# A nanobody against an archaeal PIN domain-containing protein

An aspartate closes the sequence of this target, a PIN domain-containing protein from Archaea, placing a negative charge beside the site's hydrophobic side chains.

Target sequence: METSYKVVLDTNFIMIPFQFGVDIKAELDRILGFRYELCIPESVLKELEGISKEKSKSGRAARASLEMKKDLTVIPGNGNADDALLALASKDTIICTNDKVLKEKIKRKGAPLIYLRQKKYLALD

Starting nanobody (VHH): EVQLQASGGGLVQAGGSLRLSCAASRSLSDIAKMGWYRQAPGKQRELVASILSSGLIYYPDSVKGRFAISRDNAENTVYLQMNSLKPEDTAVYYCNTLTRDGRHFWGQGTQVTVSS

In silico complex, binder last:
């Protein structure tokens, strides 16, 4: 039976390569060492699409991030992005977020999480 | 920084078992992931087991069902139980940690030799 681990990105996390120049795929490969599926919830995709319409640095990052959509699996779901991410948190799903409140909620579920440290590299909690 | 001491290697006949131990110099609460890698002569180092602080465990197909990783937080030690050993499992086995601040540390290797 093939083991499938999901790594699920929040809105700001997917923009990290374009905002900070950190190759999140290379960093995920470095810290995990095993195969995983990169995913976003549908609500995160909708947030990203909204940001992409802005005339801003965030808008440019969001547009660049959307070009990577073909390499991501979109997970259907209801509710806002934070609720979707929290609902997905489990022993077999790793959530990527820098949001302090969401990180604390994920920790209370006993699920793994990944975050950006010092705007330079990823860490696992 | 984390110092790691791996032990438990040796010579075993095919079908046999070995248990490797990796003692960490710091509490496992400071460590996000522990793993075991192996390297056979002429081959690249490969991951054979990892366990995250959350309890998430990974094995590649080559060892799944035969190897089991576990940890003992009171002893700051991670174990690799290797059952049904095959000659192709012959390698130097290394333990590795990823600290919560995202840094990897490596132990010395321990030789595992499986005779046919």
């Amino acid at each position: 039976m093939e083991t499938s681990y999901k790594v699920v990105l929040d809105t700001n996390f997917i923009m990290i390569p374009f905002q900070f120049g950190v190759d999140i795929k290379a960093e995920l490969d470095r810290i995990l060492g095993f195969r995983y599926e990169l995913c976003i919830p549908e609500s995160v995709l909708k947030e990203l699409e909204g940001i992409s319409k802005e005339k801003s640095k965030s808008g440019r990052a969001a547009r660049a991030s959307l070009e990577m959509k073909k390499d991501l699996t979109v997970i259907p779901g209801n509710g806002n992005a934070d609720d979707a991410l929290l609902a997905l948190a489990s022993k077999d799903t790793i959530i990527c977020t820098n949001d302090k409140v969401l990180k604390e909620k994920i920790k209370r579920k006993g699920a793994p999480l990944i975050y950006l440290r010092q705007k330079k590299y990823l860490a696992l909690d | 920084e984390v110092q790691l001491q791996a032990s438990g290697g040796g010579l075993v006949q095919a079908g046999g078992s070995l248990r490797l131990s990796c003692a960490a110099s710091r509490s496992l609460s400071d460590i996000a992931k522990m793993g075991w890698y192996r390297q056979a002569p002429g081959k690249q180092r490969e991951l054979v087991a990892s366990i995250l602080s959350s309890g998430l465990i990974y094995y590649p197909d080559s060892v799944k069902g035969r190897f089991a990783i576990s940890r003992d937080n009171a002893e700051n030690t991670v174990y690799l139980q290797m059952n049904s050993l095959k000659p192709e499992d012959t390698a130097v086995y290394y333990c590795n940690t990823l600290t919560r601040d995202g840094r990897h540390f490596w132990g010395q290797g321990t030789q595992v030799t499986v005779s046919s």

Every complex here is modelled, and every binding outcome is a prediction rather than a measurement. Numbering is sequential along each chain, and substitutions are always in the binder.

Initially, the binder's A32, L52 and L98 gather around target L124, while its L47, L56 and Y58 cover the patch around target Y5 and F34. CDR3 reaches both a target helix at R30 and the terminal D125.

## CDR2, CDR3 and the target's C-terminal region

Round 1 changes S to T at position 54 and Y to V at position 58, both in CDR2. The serine rests on target P112, the tyrosine on target Y5 and F34. The predicted verdict is stabilizing for binding, and this variant becomes the reference, the best design so far, on which further substitutions are made. V58 keeps the tyrosine's partners, and T54 adds target A111, perhaps through its extra methyl group. Binder K33 gains a hydrogen bond to the target I31 backbone, while binder D101 loses its bond to target Y121. Neither substitution can take sole credit.

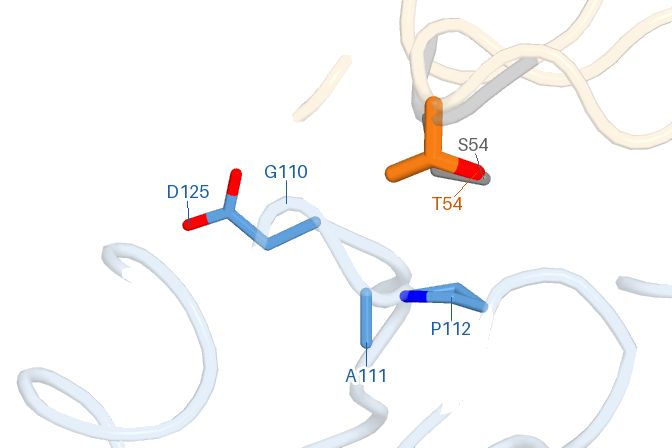
S to T at position 54, with the old side chain gray, the new one orange, and target G110, A111, P112 and D125 blue. Only one of the repeated predictions is pictured each time, with dashes for its possible hydrogen bonds; the text goes by what most predictions agree on, which may be fewer bonds.

Round 2 tries R to I at position 100 in CDR3, where arginine forms a salt bridge with target D125. Modelled binding drops sharply, and the reference stands. I100 makes a backbone hydrogen bond to target Y115, and contacts appear elsewhere, but these apparently cannot replace the charge pair.

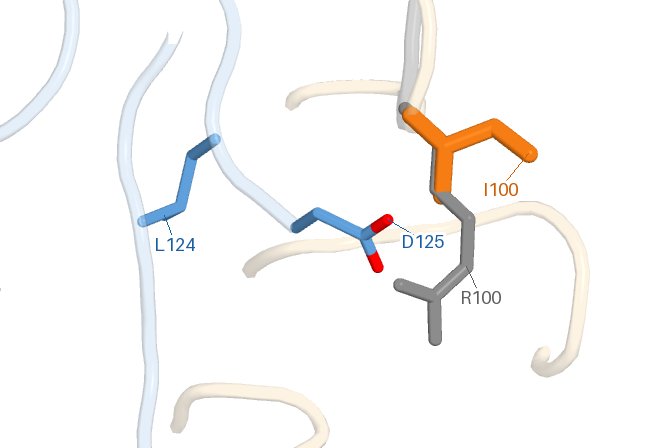
R to I at position 100, beside target L124 and D125.

Round 3 changes L to D at position 56, a CDR2 residue lying against target Y5 and D92. The binder ends up binding far worse in the prediction, so leucine stays. The model cannot place this variant reliably. A carboxylate plausibly sacrifices hydrophobic packing and repels target D92.

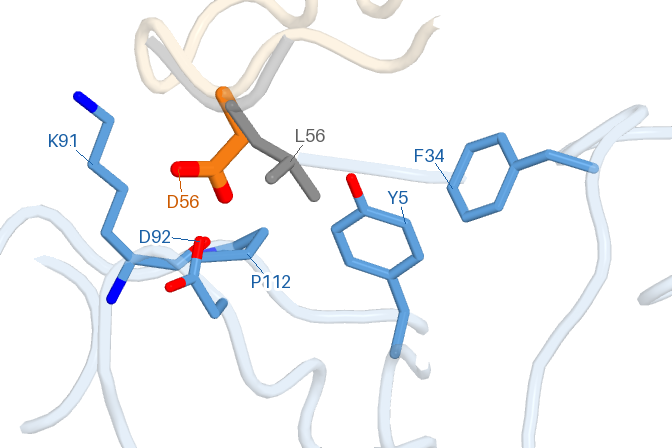
L to D at position 56, overlaid on the earlier pose, with target Y5, F34 and D92.

Round 4 changes S to R at position 53 in CDR2, where serine only grazes target D125. The annotation reads: predicted to be a better binder. R53 enters the reference. It forms a salt bridge with target D125, suggesting that a long, positive side chain spans a gap that serine cannot.

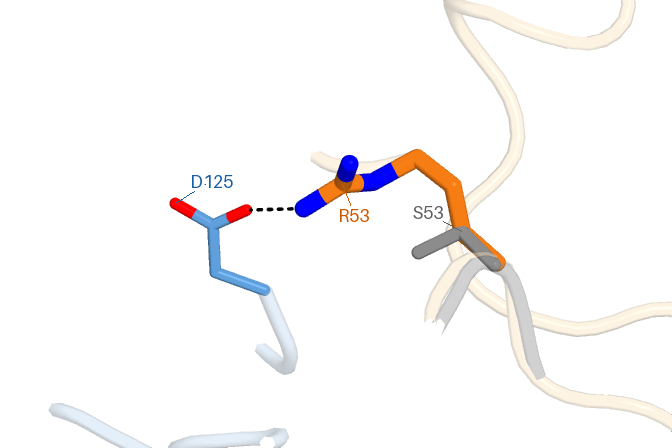
S to R at position 53, with target D125.

Round 5 changes D to Y at position 101 in CDR3, which lightly brushes target R117 and Y121. Binding-wise, the variant is predicted to be essentially unchanged, and it is not kept. Y101 leans on target R117 and makes a backbone hydrogen bond to it, without evident benefit.

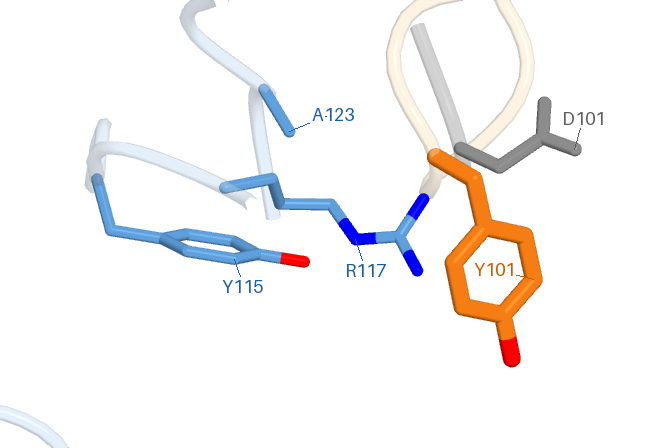
D to Y at position 101, with target Y115, R117 and A123.

Round 6 changes L to F at position 56, next to target Y5 and D92. Set against the reference, its computed binding is inferior, and leucine remains. The ring keeps those partners and adds target K91, T93, I94 and P112. This wider contact does not explain the loss, though a rigid ring may fit awkwardly.

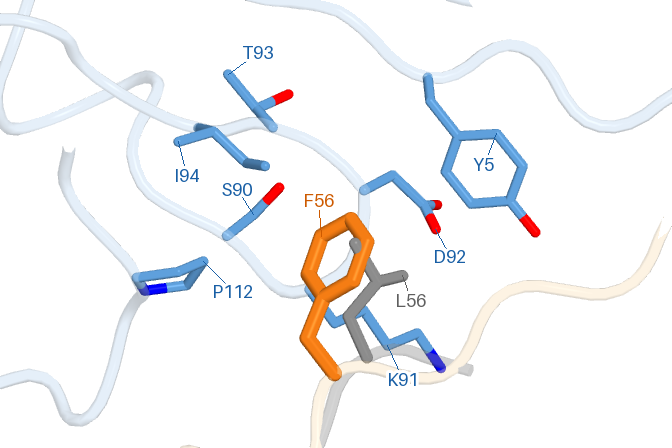
L to F at position 56, among target Y5, K91, D92, T93, I94 and P112.

Round 7 combines T to S at position 54 with I to L at position 57 in CDR2. The threonine touches target A111 and P112, and the isoleucine backbone hydrogen-bonds to target Y5. The predicted verdict is destabilizing for binding, so both are dropped. L57 keeps the bond, S54 loses target A111, and binder L52 trades target P112 for F34. The missing methyl group may matter, but the effects are entangled.

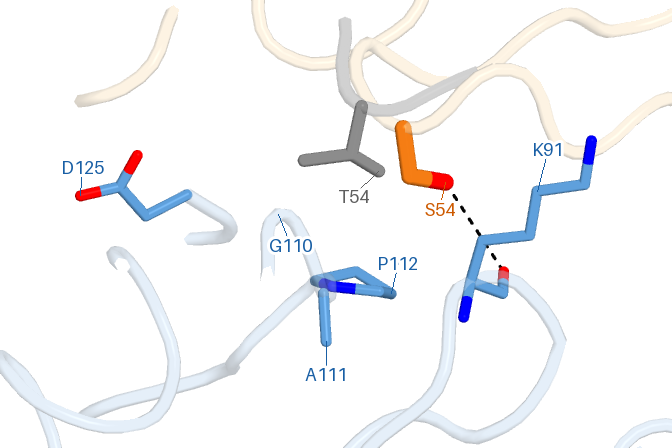
T to S at position 54, near target G110, A111 and P112.

Round 8 tries L to V at position 98, a CDR3 residue nestled against target I31 and L124. Binding drops, per the model, and leucine is retained. Valine scarcely reaches target I31 and leaves L124, so it is probably too short. Binder K33 also loses its hydrogen bond to target I31, although binder R100 gains a backbone bond with target L124.

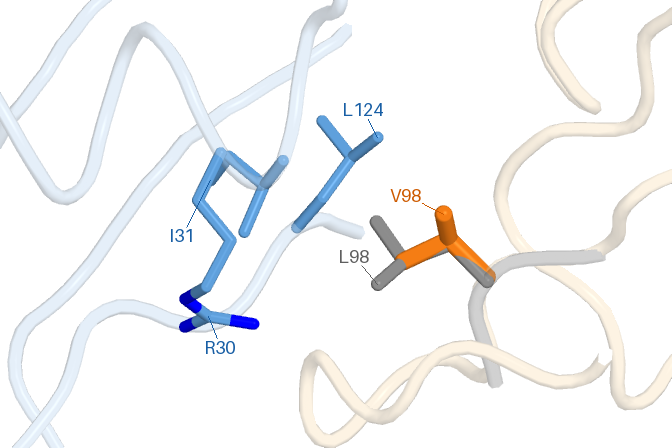
L to V at position 98, with target R30, I31 and L124.

Round 9 changes R to Y at position 53, replacing a salt-bridge partner of target D125. The binder is expected to end up binding far worse, and arginine stays. Tyrosine finds no lasting contact. Together with the serine result, this suggests that positive charge matters more than bulk.

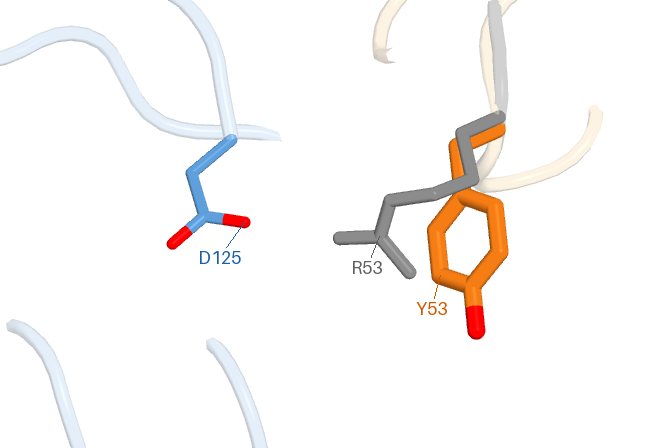
R to Y at position 53, with target D125.

## CDR3 at the target helix, and its CDR2 companions

Round 10 changes G to S at position 102 in CDR3, whose backbone hydrogen-bonds to target R30. The model marks this as probably a better binder, and it becomes the reference. Serine keeps that bond, adds hydrogen bonds to target R30 and the L122 backbone, and fits against target Y121 and A123. A small hydroxyl side chain seems to satisfy polar groups here without crowding them.

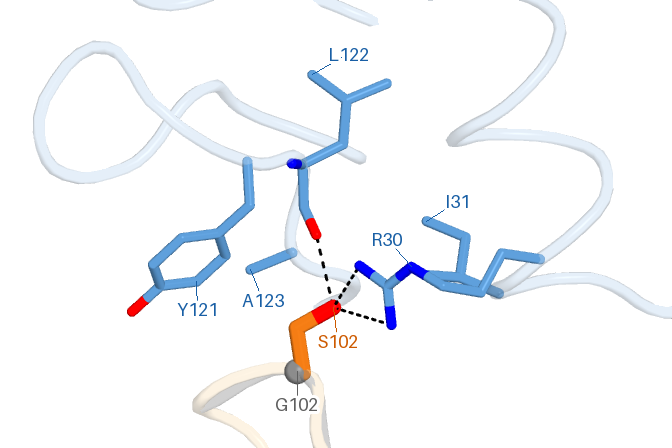
G to S at position 102, among target R30, Y121, L122 and A123.

Round 11 changes H to Y at position 104 in CDR3, where histidine hydrogen-bonds to the target R30 backbone. In predicted binding the variant is about unchanged, so histidine remains. Tyrosine bonds to the backbone of target R30 and I31 and lies along R30, while binder K33 exchanges packing on target L32 for a bond to its backbone. Either polar ring appears adequate.

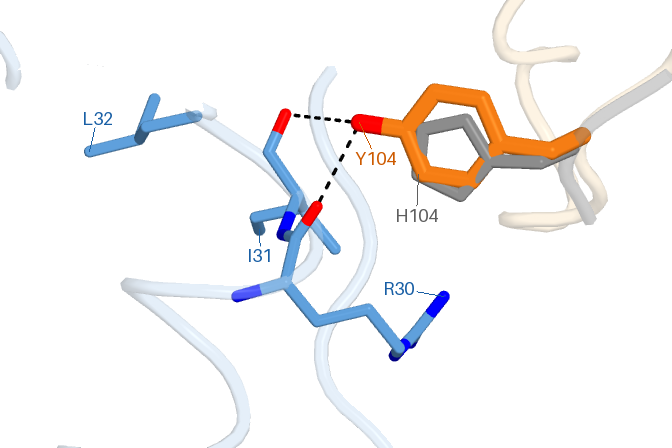
H to Y at position 104, with target R30, I31 and L32.

Round 12 pairs L to V at position 52 in CDR2 with S to R at position 102. The leucine contacts target L124, and the serine sits between target R30 and the Y121 to A123 strand. Compared with the reference, modelled binding is far inferior, and the pair is discarded. No dependable arrangement emerges. Arginine may crowd or repel target R30, valine may fall short of target L124, or both.

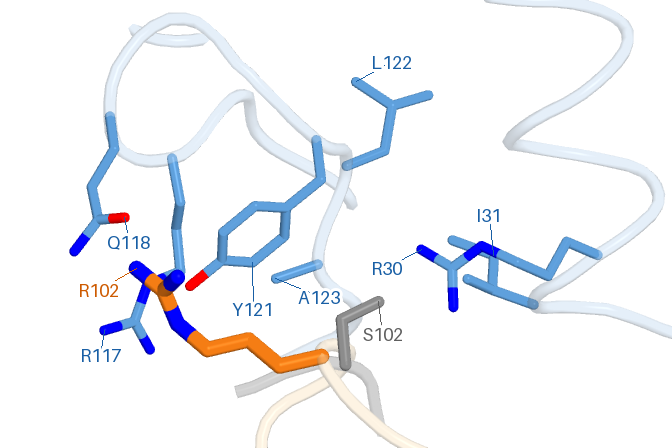
S to R at position 102, overlaid on the earlier pose, with target R30, Y121, L122 and A123.

Round 13 changes R to V at position 53 and S to L at position 102, replacing the polar partners of target D125 and of target R30 and L122, respectively. The predicted verdict is strongly destabilizing, and neither is kept. The binding geometry is uncertain. These hydrocarbon side chains cannot form salt bridges or hydrogen bonds, so either could be responsible.

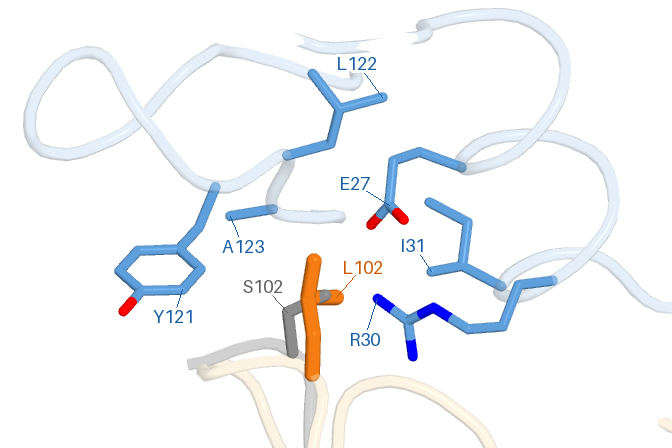
S to L at position 102, with target E27, R30, Y121, L122 and A123.

## The CDR loops across the target's strands and helix

Round 14 tries T to A at position 54 and L to M at position 56, which touch target A111 and P112, and target Y5 and D92, respectively. Binding holds steady, per the model, and the reference stands. A54 loses target A111 but gains a backbone hydrogen bond to target K91. M56 additionally reaches target F34, K91, I94 and P112, and the binder's Y59 backbone bonds to target Y5. Flexible methionine may settle where phenylalanine cannot, though the substitutions could also offset each other.

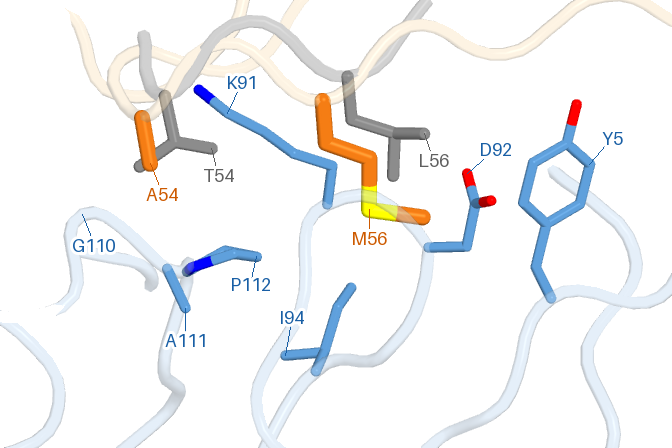
L to M at position 56 and T to A at position 54, with target Y5, K91, D92, A111 and P112.

Round 15 changes I to L at position 57 alone, where isoleucine now only skims target Y5. The binder ends up with about the same predicted binding, and isoleucine stays. L57 bonds to target Y5 through its backbone, which needs no particular side chain. This points toward position 54 as the cost in round 7, although the reference has since changed.

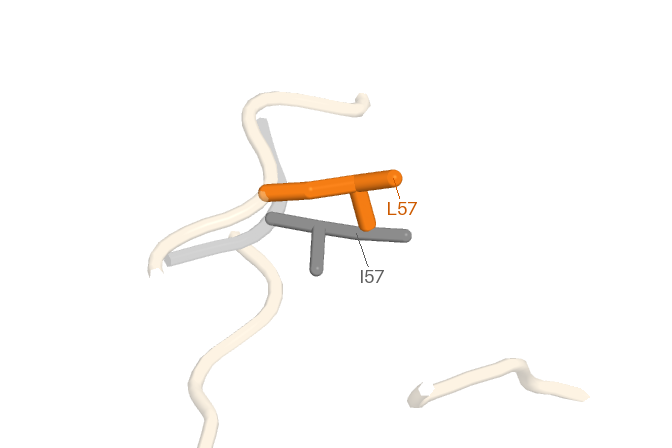
I to L at position 57, with no target residue near enough to draw.

Round 16 changes L to N at position 52, against target L124. The annotation reads: predicted to be a worse binder, not carried forward. Asparagine makes only glancing contact with target P112 and L124, though binder T54 picks up target G110. A polar amide is likely a poor match for this nonpolar surface.

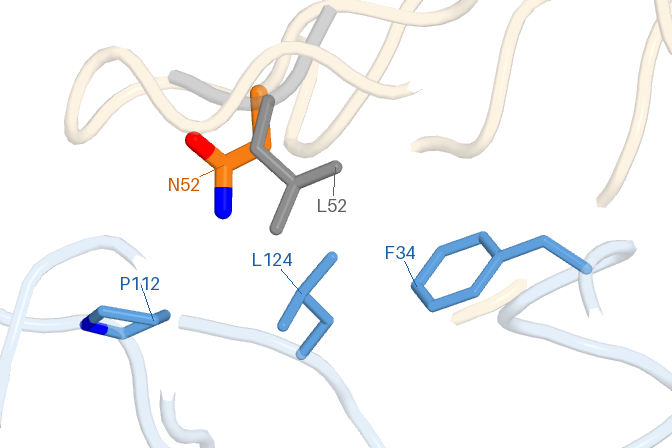
L to N at position 52, with target F34, P112 and L124.

Round 17 combines S to E at position 102 with H to V at position 104. Both original residues hydrogen-bond to target R30, and the serine also engages target Y121 to A123. Binding-wise, the variant is predicted to be severely impaired, and it is set aside. E102 forms a salt bridge with target R30, touches A123 and bonds to the L124 backbone, but loses target Y121 and L122. V104 has no persistent partner. The charge pair apparently cannot cover the combined losses.

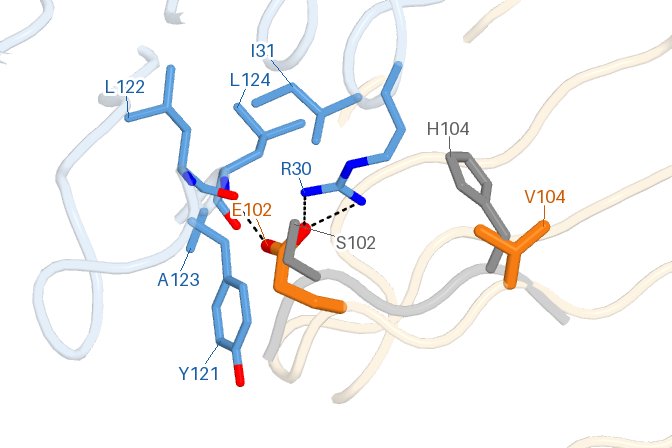
S to E at position 102 and H to V at position 104, with target R30 and Y121 to L124.

Round 18 changes K to Q at position 33 in CDR1 and V to Y at position 58. The lysine bonds to the target I31 backbone and touches target L32, while the valine meets target Y5 and F34. Set against the reference, computed binding is indistinguishable, and neither is adopted. Q33 keeps the bond but loses the packing. Y58 keeps its aromatic partners and hydrogen-bonds to target E2, and binder I57 regains its backbone bond to target Y5. Gains and losses may cancel.

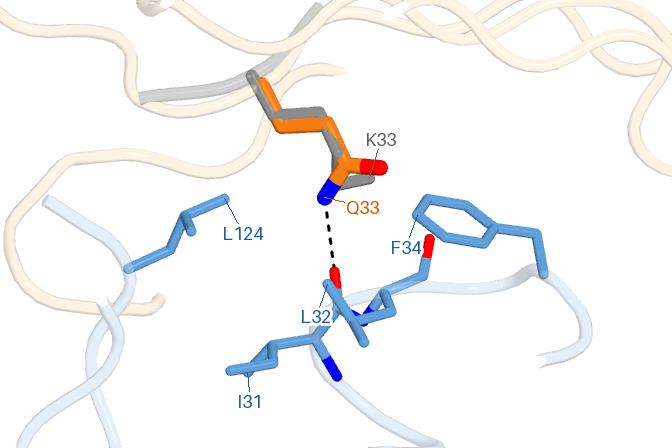
K to Q at position 33, with target I31, L32, F34 and L124.

## The whole interface

The best design overall comes from round 10. It carries T54, V58, R53 and S102, and is predicted to bind far better than the start.

Final sequence: EVQLQASGGGLVQAGGSLRLSCAASRSLSDIAKMGWYRQAPGKQRELVASILRTGLIVYPDSVKGRFAISRDNAENTVYLQMNSLKPEDTAVYYCNTLTRDSRHFWGQGTQVTVSS

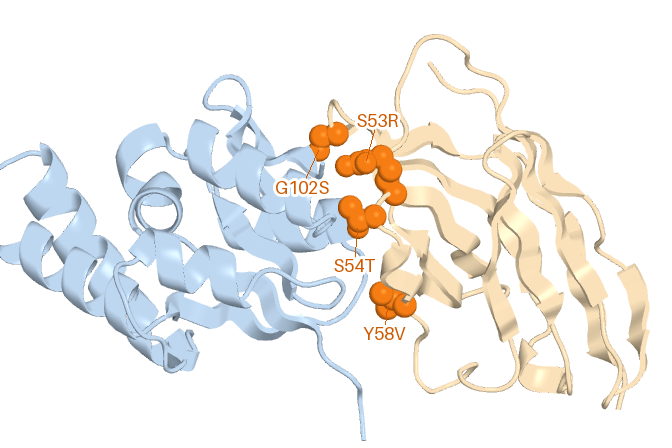
The final complex, with the target pale blue, the binder pale orange, and side chains that differ from the start as orange spheres.

The predictions favor arginines at binder positions 53 and 100, both paired with target D125. They favor leucines at 52 and 98 against target L124, and at 56 against target Y5. Position 102 does best with serine, a small hydrogen-bonding link between target R30 and the neighboring strand. Histidine or tyrosine serves at 104, and threonine is a tentative preference at 54. Positions 57 and 101 tolerate the alternatives tried, as do 33 and 58 when changed together.

The models disfavor removing either arginine, shortening 98, making 52 polar, or putting an acid or aromatic ring at 56. Larger residues at 102 fare badly too, though each is tested only alongside another substitution. On this target, matching charge and side-chain size appears to matter more than touching additional residues.